Antibody mutations at an interface with Holliday junction resolvase

The target is Holliday junction resolvase from Bacillota: MVEFTIHGELPNLNEIIAVSKKHWSSYSRMKKTYTHLVKLHARNLPKIEQADFEITWYCKDRRQDKDNVIAGQKFIFDGLVDAGVLINDGWSQIGDIKHTFEVDKKNPRVEVRIEEVS

The starting antibody Fv, numbered sequentially along each chain, is: VH: EVQLVESGGGLVQPGGSLRLSCAASGFTSRNESSHWVRQAPGKGLEWVAYIIRYSGASDYADSVKGRFTISADTSKNTAYLQMNSLRAEDTAVYYCSRQTLIPFSPEYKGYWGQGTLVTVSS VL: DIQMTQSPSSLSASVGDRVTITCRASQAIDDFLAWYQQKPGKAPKLLIYAADNLQSGVPSRFSGSGSGTDFTLTISSLQPEDFATYYCQSDYDLPTFGQGTKVEIK

Predicted complex (target, then binder):
Amino acid sequence: MVEFTIHGELPNLNEIIAVSKKHWSSYSRMKKTYTHLVKLHARNLPKIEQADFEITWYCKDRRQDKDNVIAGQKFIFDGLVDAGVLINDGWSQIGDIKHTFEVDKKNPRVEVRIEEVS
Amino acid sequence: EVQLVESGGGLVQPGGSLRLSCAASGFTSRNESSHWVRQAPGKGLEWVAYIIRYSGASDYADSVKGRFTISADTSKNTAYLQMNSLRAEDTAVYYCSRQTLIPFSPEYKGYWGQGTLVTVSS
Amino acid sequence: DIQMTQSPSSLSASVGDRVTITCRASQAIDDFLAWYQQKPGKAPKLLIYAADNLQSGVPSRFSGSGSGTDFTLTISSLQPEDFATYYCQSDYDLPTFGQGTKVEIK
Repeated sequence: MVEFTIHGELPNLNEIIAVSKKHWSSYSRMKKTYTHLVKLHARNLPKIEQADFEITWYCKDRRQDKDNVIAGQKFIFDGLVDAGVLINDGWSQIGDIKHTFEVDKKNPRVEVRIEEVS
Repeated sequence: EVQLVESGGGLVQPGGSLRLSCAASGFTSRNESSHWVRQAPGKGLEWVAYIIRYSGASDYADSVKGRFTISADTSKNTAYLQMNSLRAEDTAVYYCSRQTLIPFSPEYKGYWGQGTLVTVSS
Repeated sequence: DIQMTQSPSSLSASVGDRVTITCRASQAIDDFLAWYQQKPGKAPKLLIYAADNLQSGVPSRFSGSGSGTDFTLTISSLQPEDFATYYCQSDYDLPTFGQGTKVEIK
């Protein structure tokens, strides 16, 4: 069982859409940025063939709908692939994904728990 | 204003150990990494290690992996580089750097200390 | 590891000259490239981040360009305080520096 924490917030769906409307390359830069952020947090994690995921979102407040918030998981999986933790983000590698939500105004973060399937 | 001060450098024999410190004052961000970068006399810059302060995620250049350990004490706003099994080629000025992980921020990659000299010699 | 190759290794130039330094990455690094200036006995100073963004407080005569594998730092009109060594740095993966370019007065 492996876990790591990304401090701060990942981009939500509304932010992704807004950035995409500004300039064709703006989303590409956002994606690379946050994928790299996740990669740096995951760089020395062991290689995993298949796993279930539990992602806990500690949001600043309740203003963003949960489906908006979980769009940020894209950067988590892209980062795990880029770090070599997962070979890819396909059905064979990613089992169940559980999302849990909390409020922590002073310390927003994303906690990722990875349970390898044996 | 962020200021970074390195300390702990000095003269040490091959095979010896030193611990460098990088104390920061001023601004602190949870989305921050601390880096060590070294420069041998008359040579270019070489990245050594990073640590993400609050997560503890870290990695090392191949030249120091297994001999150096980077750590952080968030309560003291300080990063450390424990250097073991020192070799003559580790002789360098060691700089610390603080970088926000959020690109396009005005604080991105802009904070460096003055450096501390490590000399590994018989 | 990504290797960064700078060109030239050194150059001589006069005040007022246009100076161009290039940096090539061993694989595509998108725009994850920074430029630093370093004077003797001093820490590196960030000039350019994300290939073409000028750091706050850096004179507008400095500019960066490029993406992918080929990057350029340009000083449009060299000033006396610009004689220094310049480094590119990739942070697409682990940070790696180019070998440096020394700009000397001539």

All structures and outcomes here are predictions rather than measurements, and real binding may differ.

The first design changes F to L at heavy position 104, in CDR-H3. Given this mutation, the model expects essentially unaltered binding. Leucine rests against target R29 as phenylalanine does, so the contact seems not to need an aromatic ring. The starting antibody remains the parent sequence, which is replaced only when a design improves on it.

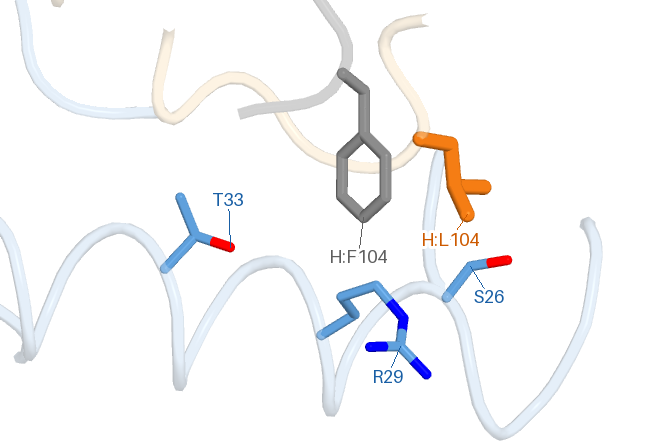
F to L at heavy position 104 near target S26, R29 and T33, with the old side chain gray, the new one orange and target residues blue. Only one of the repeated predictions is pictured each time, with dashes for its possible hydrogen bonds; only those that persist from model to model count as bonds in the text.

The next design has Y to R at heavy position 54, in CDR-H2, and its predicted affinity decreases. Tyrosine lies against target H7, whereas with arginine the model finds no reliable arrangement. A flexible cation may be a poor substitute for a ring beside histidine.

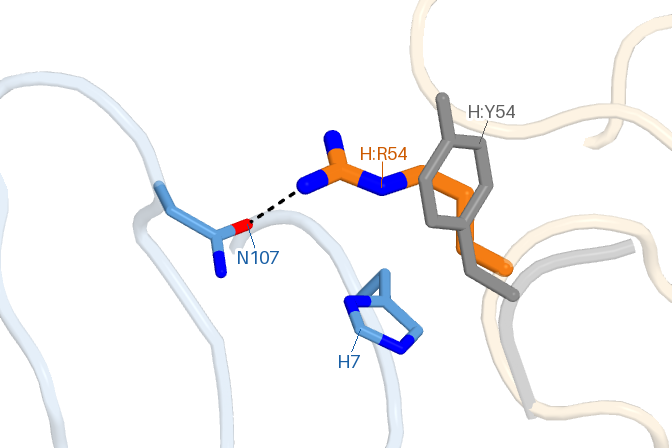
Y to R at heavy position 54, with target H7 and N107.

Assessed against the target, L to K at light position 94, in CDR-L3, shows a loss in computed affinity. Leucine contacts target R43, but the placement of lysine is uncertain. Repulsion between two positive side chains is a plausible cause.

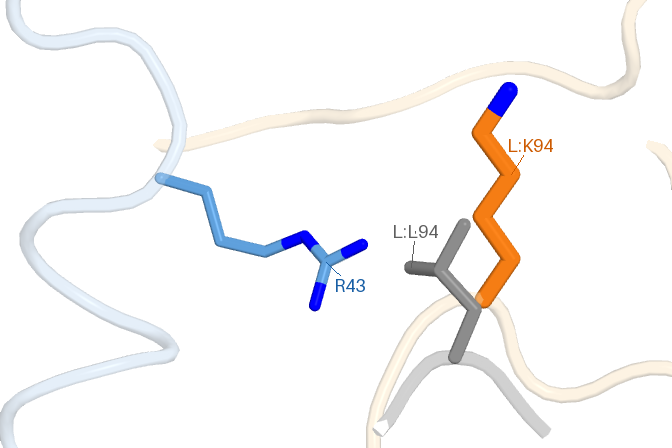
L to K at light position 94, with target R43.

Within CDR-L1, F to Y at light position 32 is predicted to disfavor binding. Phenylalanine sits against target K32 and H36, and the tyrosine design yields no dependable geometry. The only addition is a hydroxyl, which suggests that the site accepts extra length or polarity poorly.

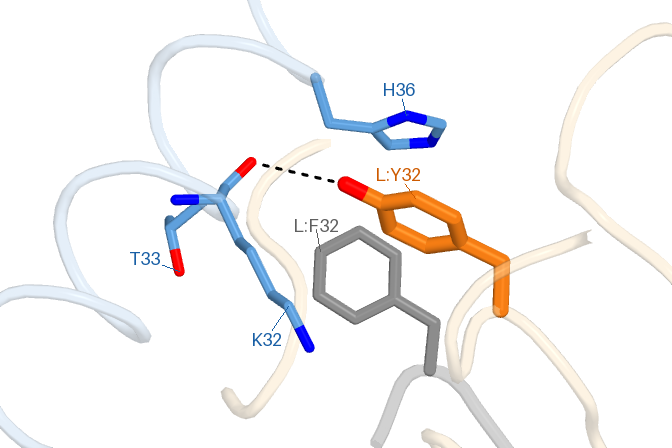
F to Y at light position 32, with target K32, T33 and H36.

With N to Q at heavy position 31, in CDR-H1, modelled affinity rises. Asparagine only grazes target H7 and G8, while glutamine settles against G8. Its extra methylene probably lets the same amide reach this target loop. Heavy F104 also gains contact with target T33. This design becomes the parent sequence.

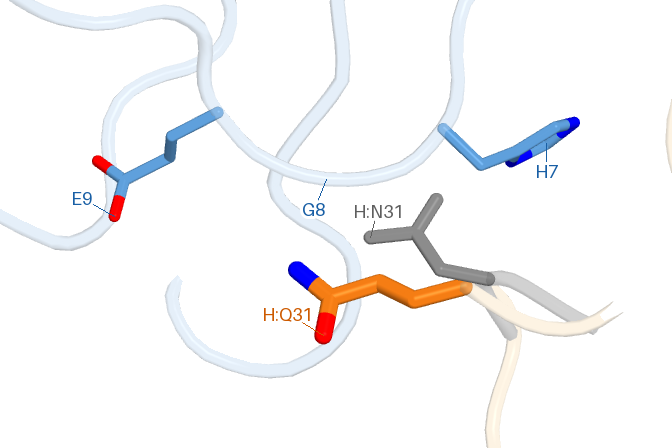
N to Q at heavy position 31, with target H7, G8 and E9.

Modelling F to L at heavy position 104 on the new parent suggests roughly unchanged binding. Either side chain touches target R29 and T33, and a salt bridge from light D52 to target R29 disappears without evident net cost. Phenylalanine is retained.

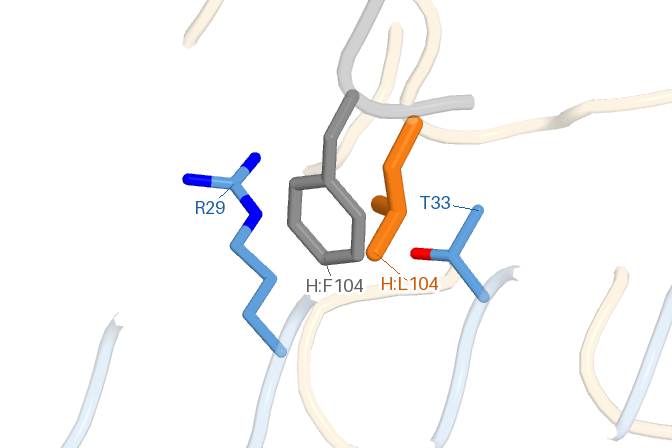
F to L at heavy position 104, with target R29 and T33.

Given Y to A at heavy position 54, the model expects greatly diminished binding. Alanine removes the ring that meets target H7, and no trustworthy bound arrangement emerges. Since arginine also falls short here, the broad aromatic face is probably what matters.

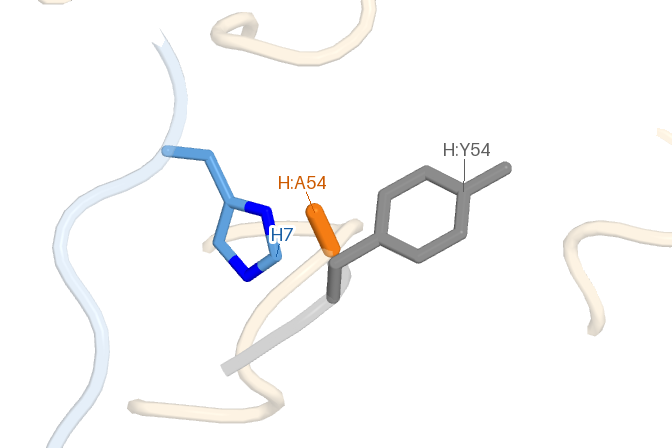
Y to A at heavy position 54, with target H7.

For the design with D to E at light position 93, in CDR-L3, predicted affinity decreases. Aspartate forms salt bridges with target K39 and R43. Glutamate loses both and instead hydrogen bonds to R43 through its backbone. A new bond from the backbone of heavy Y54 to target H7 does not compensate. The charge is conserved, so the longer side chain apparently misplaces it.

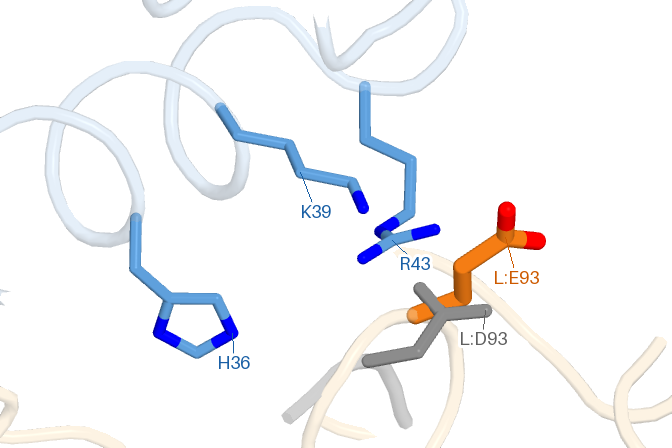
D to E at light position 93, with target H36, K39 and R43.

Evaluated against the target, D to Y at light position 93 shows a large loss in computed affinity. The carboxylate that pairs with target K39 and R43 is gone, and the model cannot place the replacement with confidence. A bulky neutral ring presumably cannot satisfy these two positive charges.

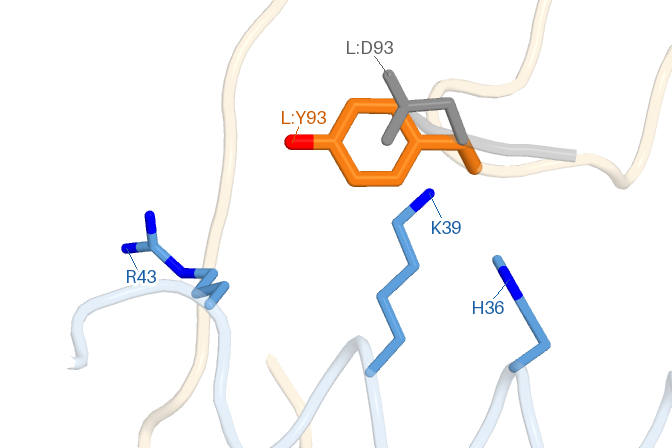
D to Y at light position 93, with target H36, K39 and R43.

Within CDR-H2, Y to F at heavy position 50 is predicted to favor binding strongly. Tyrosine touches target L40 and R43 and hydrogen bonds to the L40 backbone, while phenylalanine keeps only the R43 contact. The light chain adjusts around target H36: D91 and Y92 give up their backbone hydrogen bonds to it, D93 gains one, and Y92 now leans against it. Light L94 loses its packing with target R43. The hydroxyl may cost more to bury than its bond repays, or may hold the interface in a less favorable arrangement. This design becomes the parent sequence.

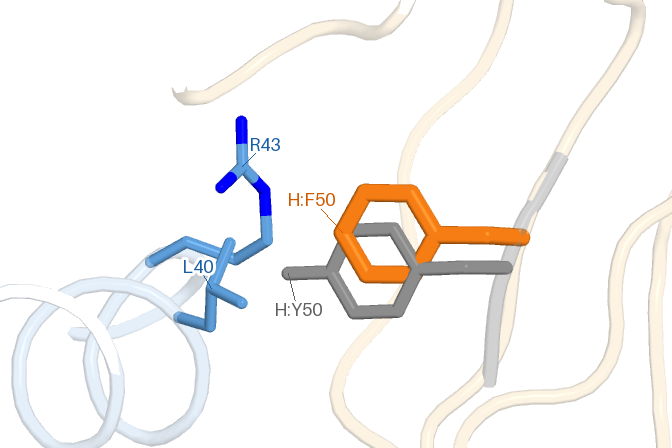
Y to F at heavy position 50, with target L40 and R43.

With D to Q at light position 91, in CDR-L3, expected affinity rises. Both residues only brush target H36, so the contacts do not explain the benefit of exchanging an acid for a neutral amide. The mutation joins the parent sequence.

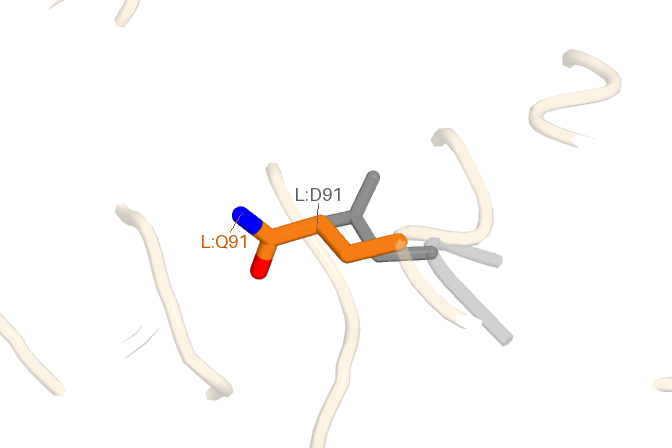
D to Q at light position 91, with no target residue near enough to draw.

Modelling F to E at heavy position 50 suggests much poorer binding. Glutamate replaces the ring's contact with target R43 by a salt bridge, but heavy D59 and light D93 both lose their bridges to that arginine. Light D30 also stops packing against target K32. The new acid appears to compete for a charge that already has partners.

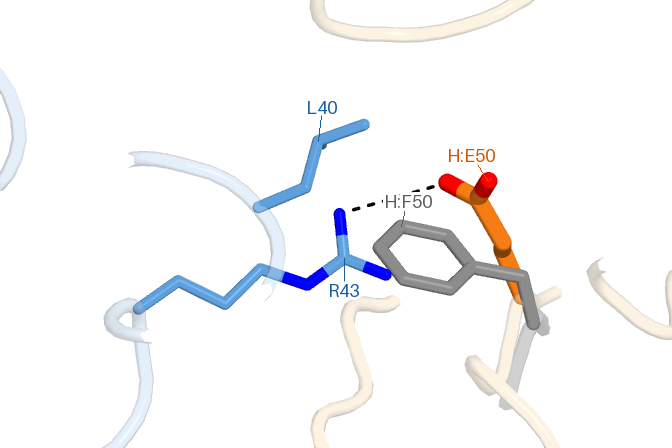
F to E at heavy position 50, with target L40 and R43.

Given the reversion F to Y at heavy position 50, the model expects sharply diminished binding. The ring still meets target R43 and regains both the contact with target L40 and the hydrogen bond to its backbone, while light F32 loses contact with target H36. Together with the glutamate result, this points to a preference for a nonpolar ring, even though polar groups can find partners here.

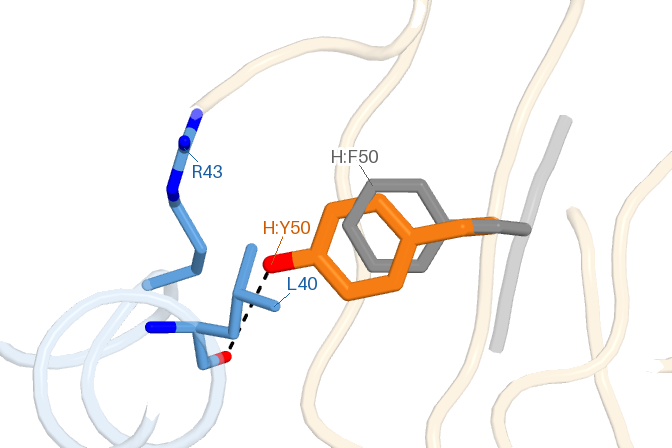
F to Y at heavy position 50, with target L40 and R43.

For the design with Q to S at heavy position 99, in CDR-H3, predicted affinity is about maintained. Neither residue makes lasting contact with the target, which fits the indifference to size. The parent sequence keeps glutamine.

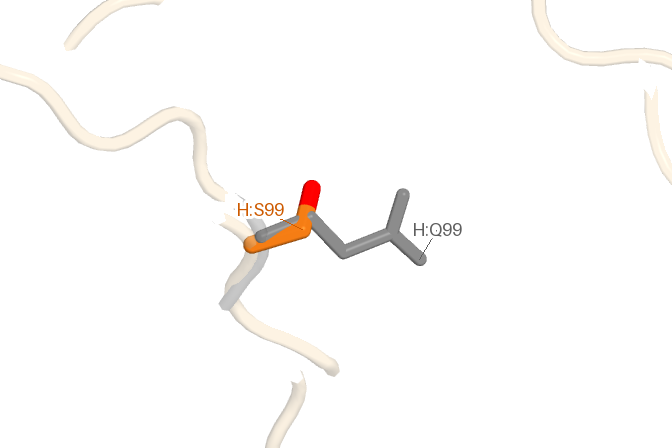
Q to S at heavy position 99, with no target residue near enough to draw.

Assessed against the target, S to L at heavy position 58, in CDR-H2, shows no clear change in computed affinity. Both residues hydrogen bond to target N44 through their backbone, so the side chain probably matters little. Serine stays.

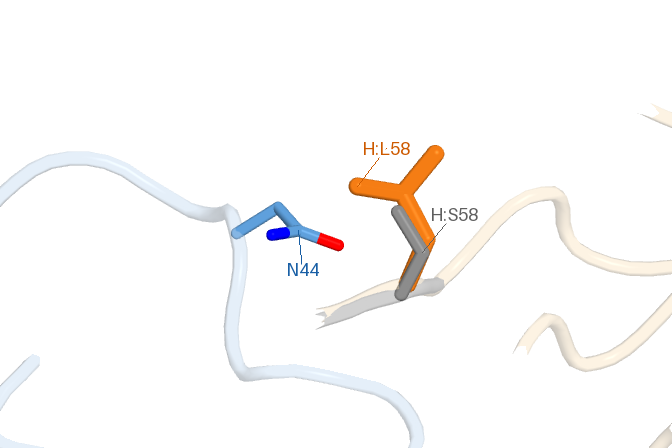
S to L at heavy position 58, with target N44.

Within CDR-L3, L to G at light position 94 is predicted to disfavor binding strongly. Leucine in this parent only skims target R43, and glycine has no persistent target contact. Light D93 loses its backbone hydrogen bond to target H36 and heavy I102 parts from target L37, although heavy F104 gains contact with target T33. So large a penalty suggests that leucine supports the loop's shape, which flexible glycine may loosen.

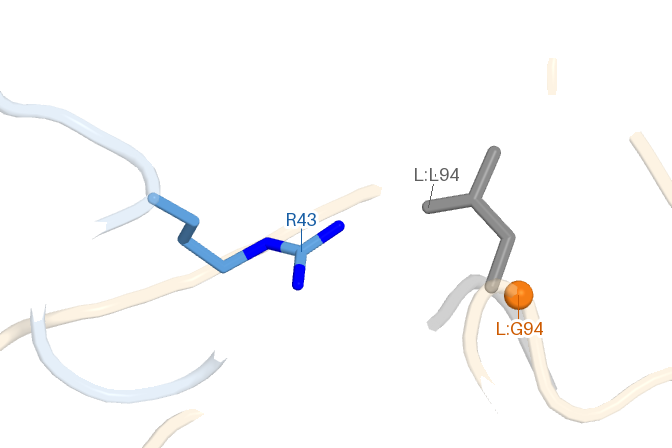
L to G at light position 94, with target R43.

With D to E at light position 93, now on the current parent sequence, modelled affinity falls. Glutamate keeps the backbone hydrogen bond to target H36 and the salt bridge to target K39, and also lies against that lysine, but it loses the bridge to target R43. Heavy F50, heavy F104 and light Y92 gain contacts with target L40, T33 and K32 respectively, while light F32 leaves target H36. In both parents, aspartate's advantage seems to be that it engages the two charges together.

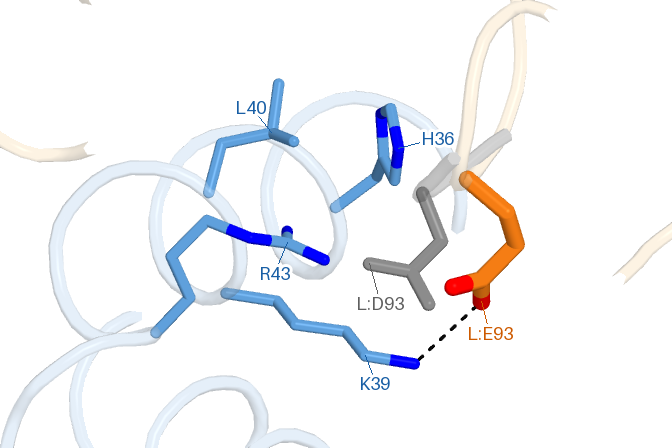
D to E at light position 93, with target H36, K39, L40 and R43.

The best design overall carries N to Q at heavy position 31, Y to F at heavy position 50 and D to Q at light position 91. It is predicted to bind far better than the starting antibody, and its interface is modelled with confidence.

Its sequence is: VH: EVQLVESGGGLVQPGGSLRLSCAASGFTSRQESSHWVRQAPGKGLEWVAFIIRYSGASDYADSVKGRFTISADTSKNTAYLQMNSLRAEDTAVYYCSRQTLIPFSPEYKGYWGQGTLVTVSS VL: DIQMTQSPSSLSASVGDRVTITCRASQAIDDFLAWYQQKPGKAPKLLIYAADNLQSGVPSRFSGSGSGTDFTLTISSLQPEDFATYYCQSQYDLPTFGQGTKVEIK

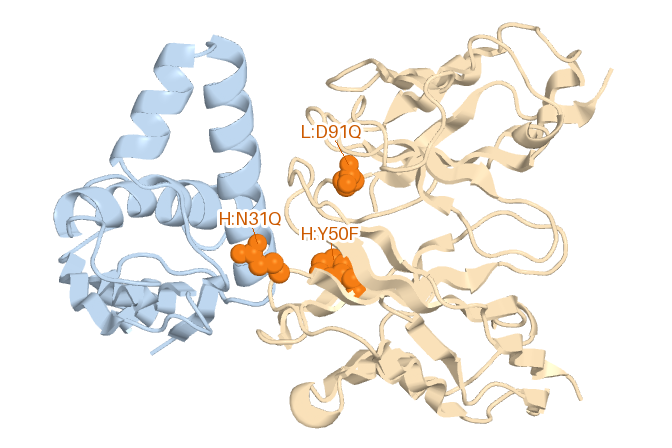
The final complex, with the target pale blue, the antibody pale orange and side chains that differ from the start as orange spheres.

The predictions favor a binder that meets this target's basic helical surface with precisely placed acids. Light D93 pairs with target K39 and R43, and does better than glutamate or tyrosine. Heavy D59 and light D30 pair with target R43 and K32 respectively, though neither is varied here. Beside these charges, the predictions favor phenylalanine at heavy position 50, against target R43, and at light position 32, against target K32 and H36. Heavy I52, L101 and I102, also not varied, add nonpolar contact around target L37 and L40.

At target H7 and G8, the model prefers tyrosine at heavy position 54 and the reach of glutamine at heavy position 31, which in the final design also hydrogen bonds to the H7 backbone. It favors glutamine at light position 91 and leucine at light position 94 despite their scant direct contact, while heavy positions 58, 99 and 104 tolerate the substitutions tried. The changes it disfavors are a hydroxyl on the ring at heavy 50 or light 32, a competing acid at heavy 50, loss of the ring at heavy 54, a longer acid or neutral ring at light 93, and lysine or glycine at light 94.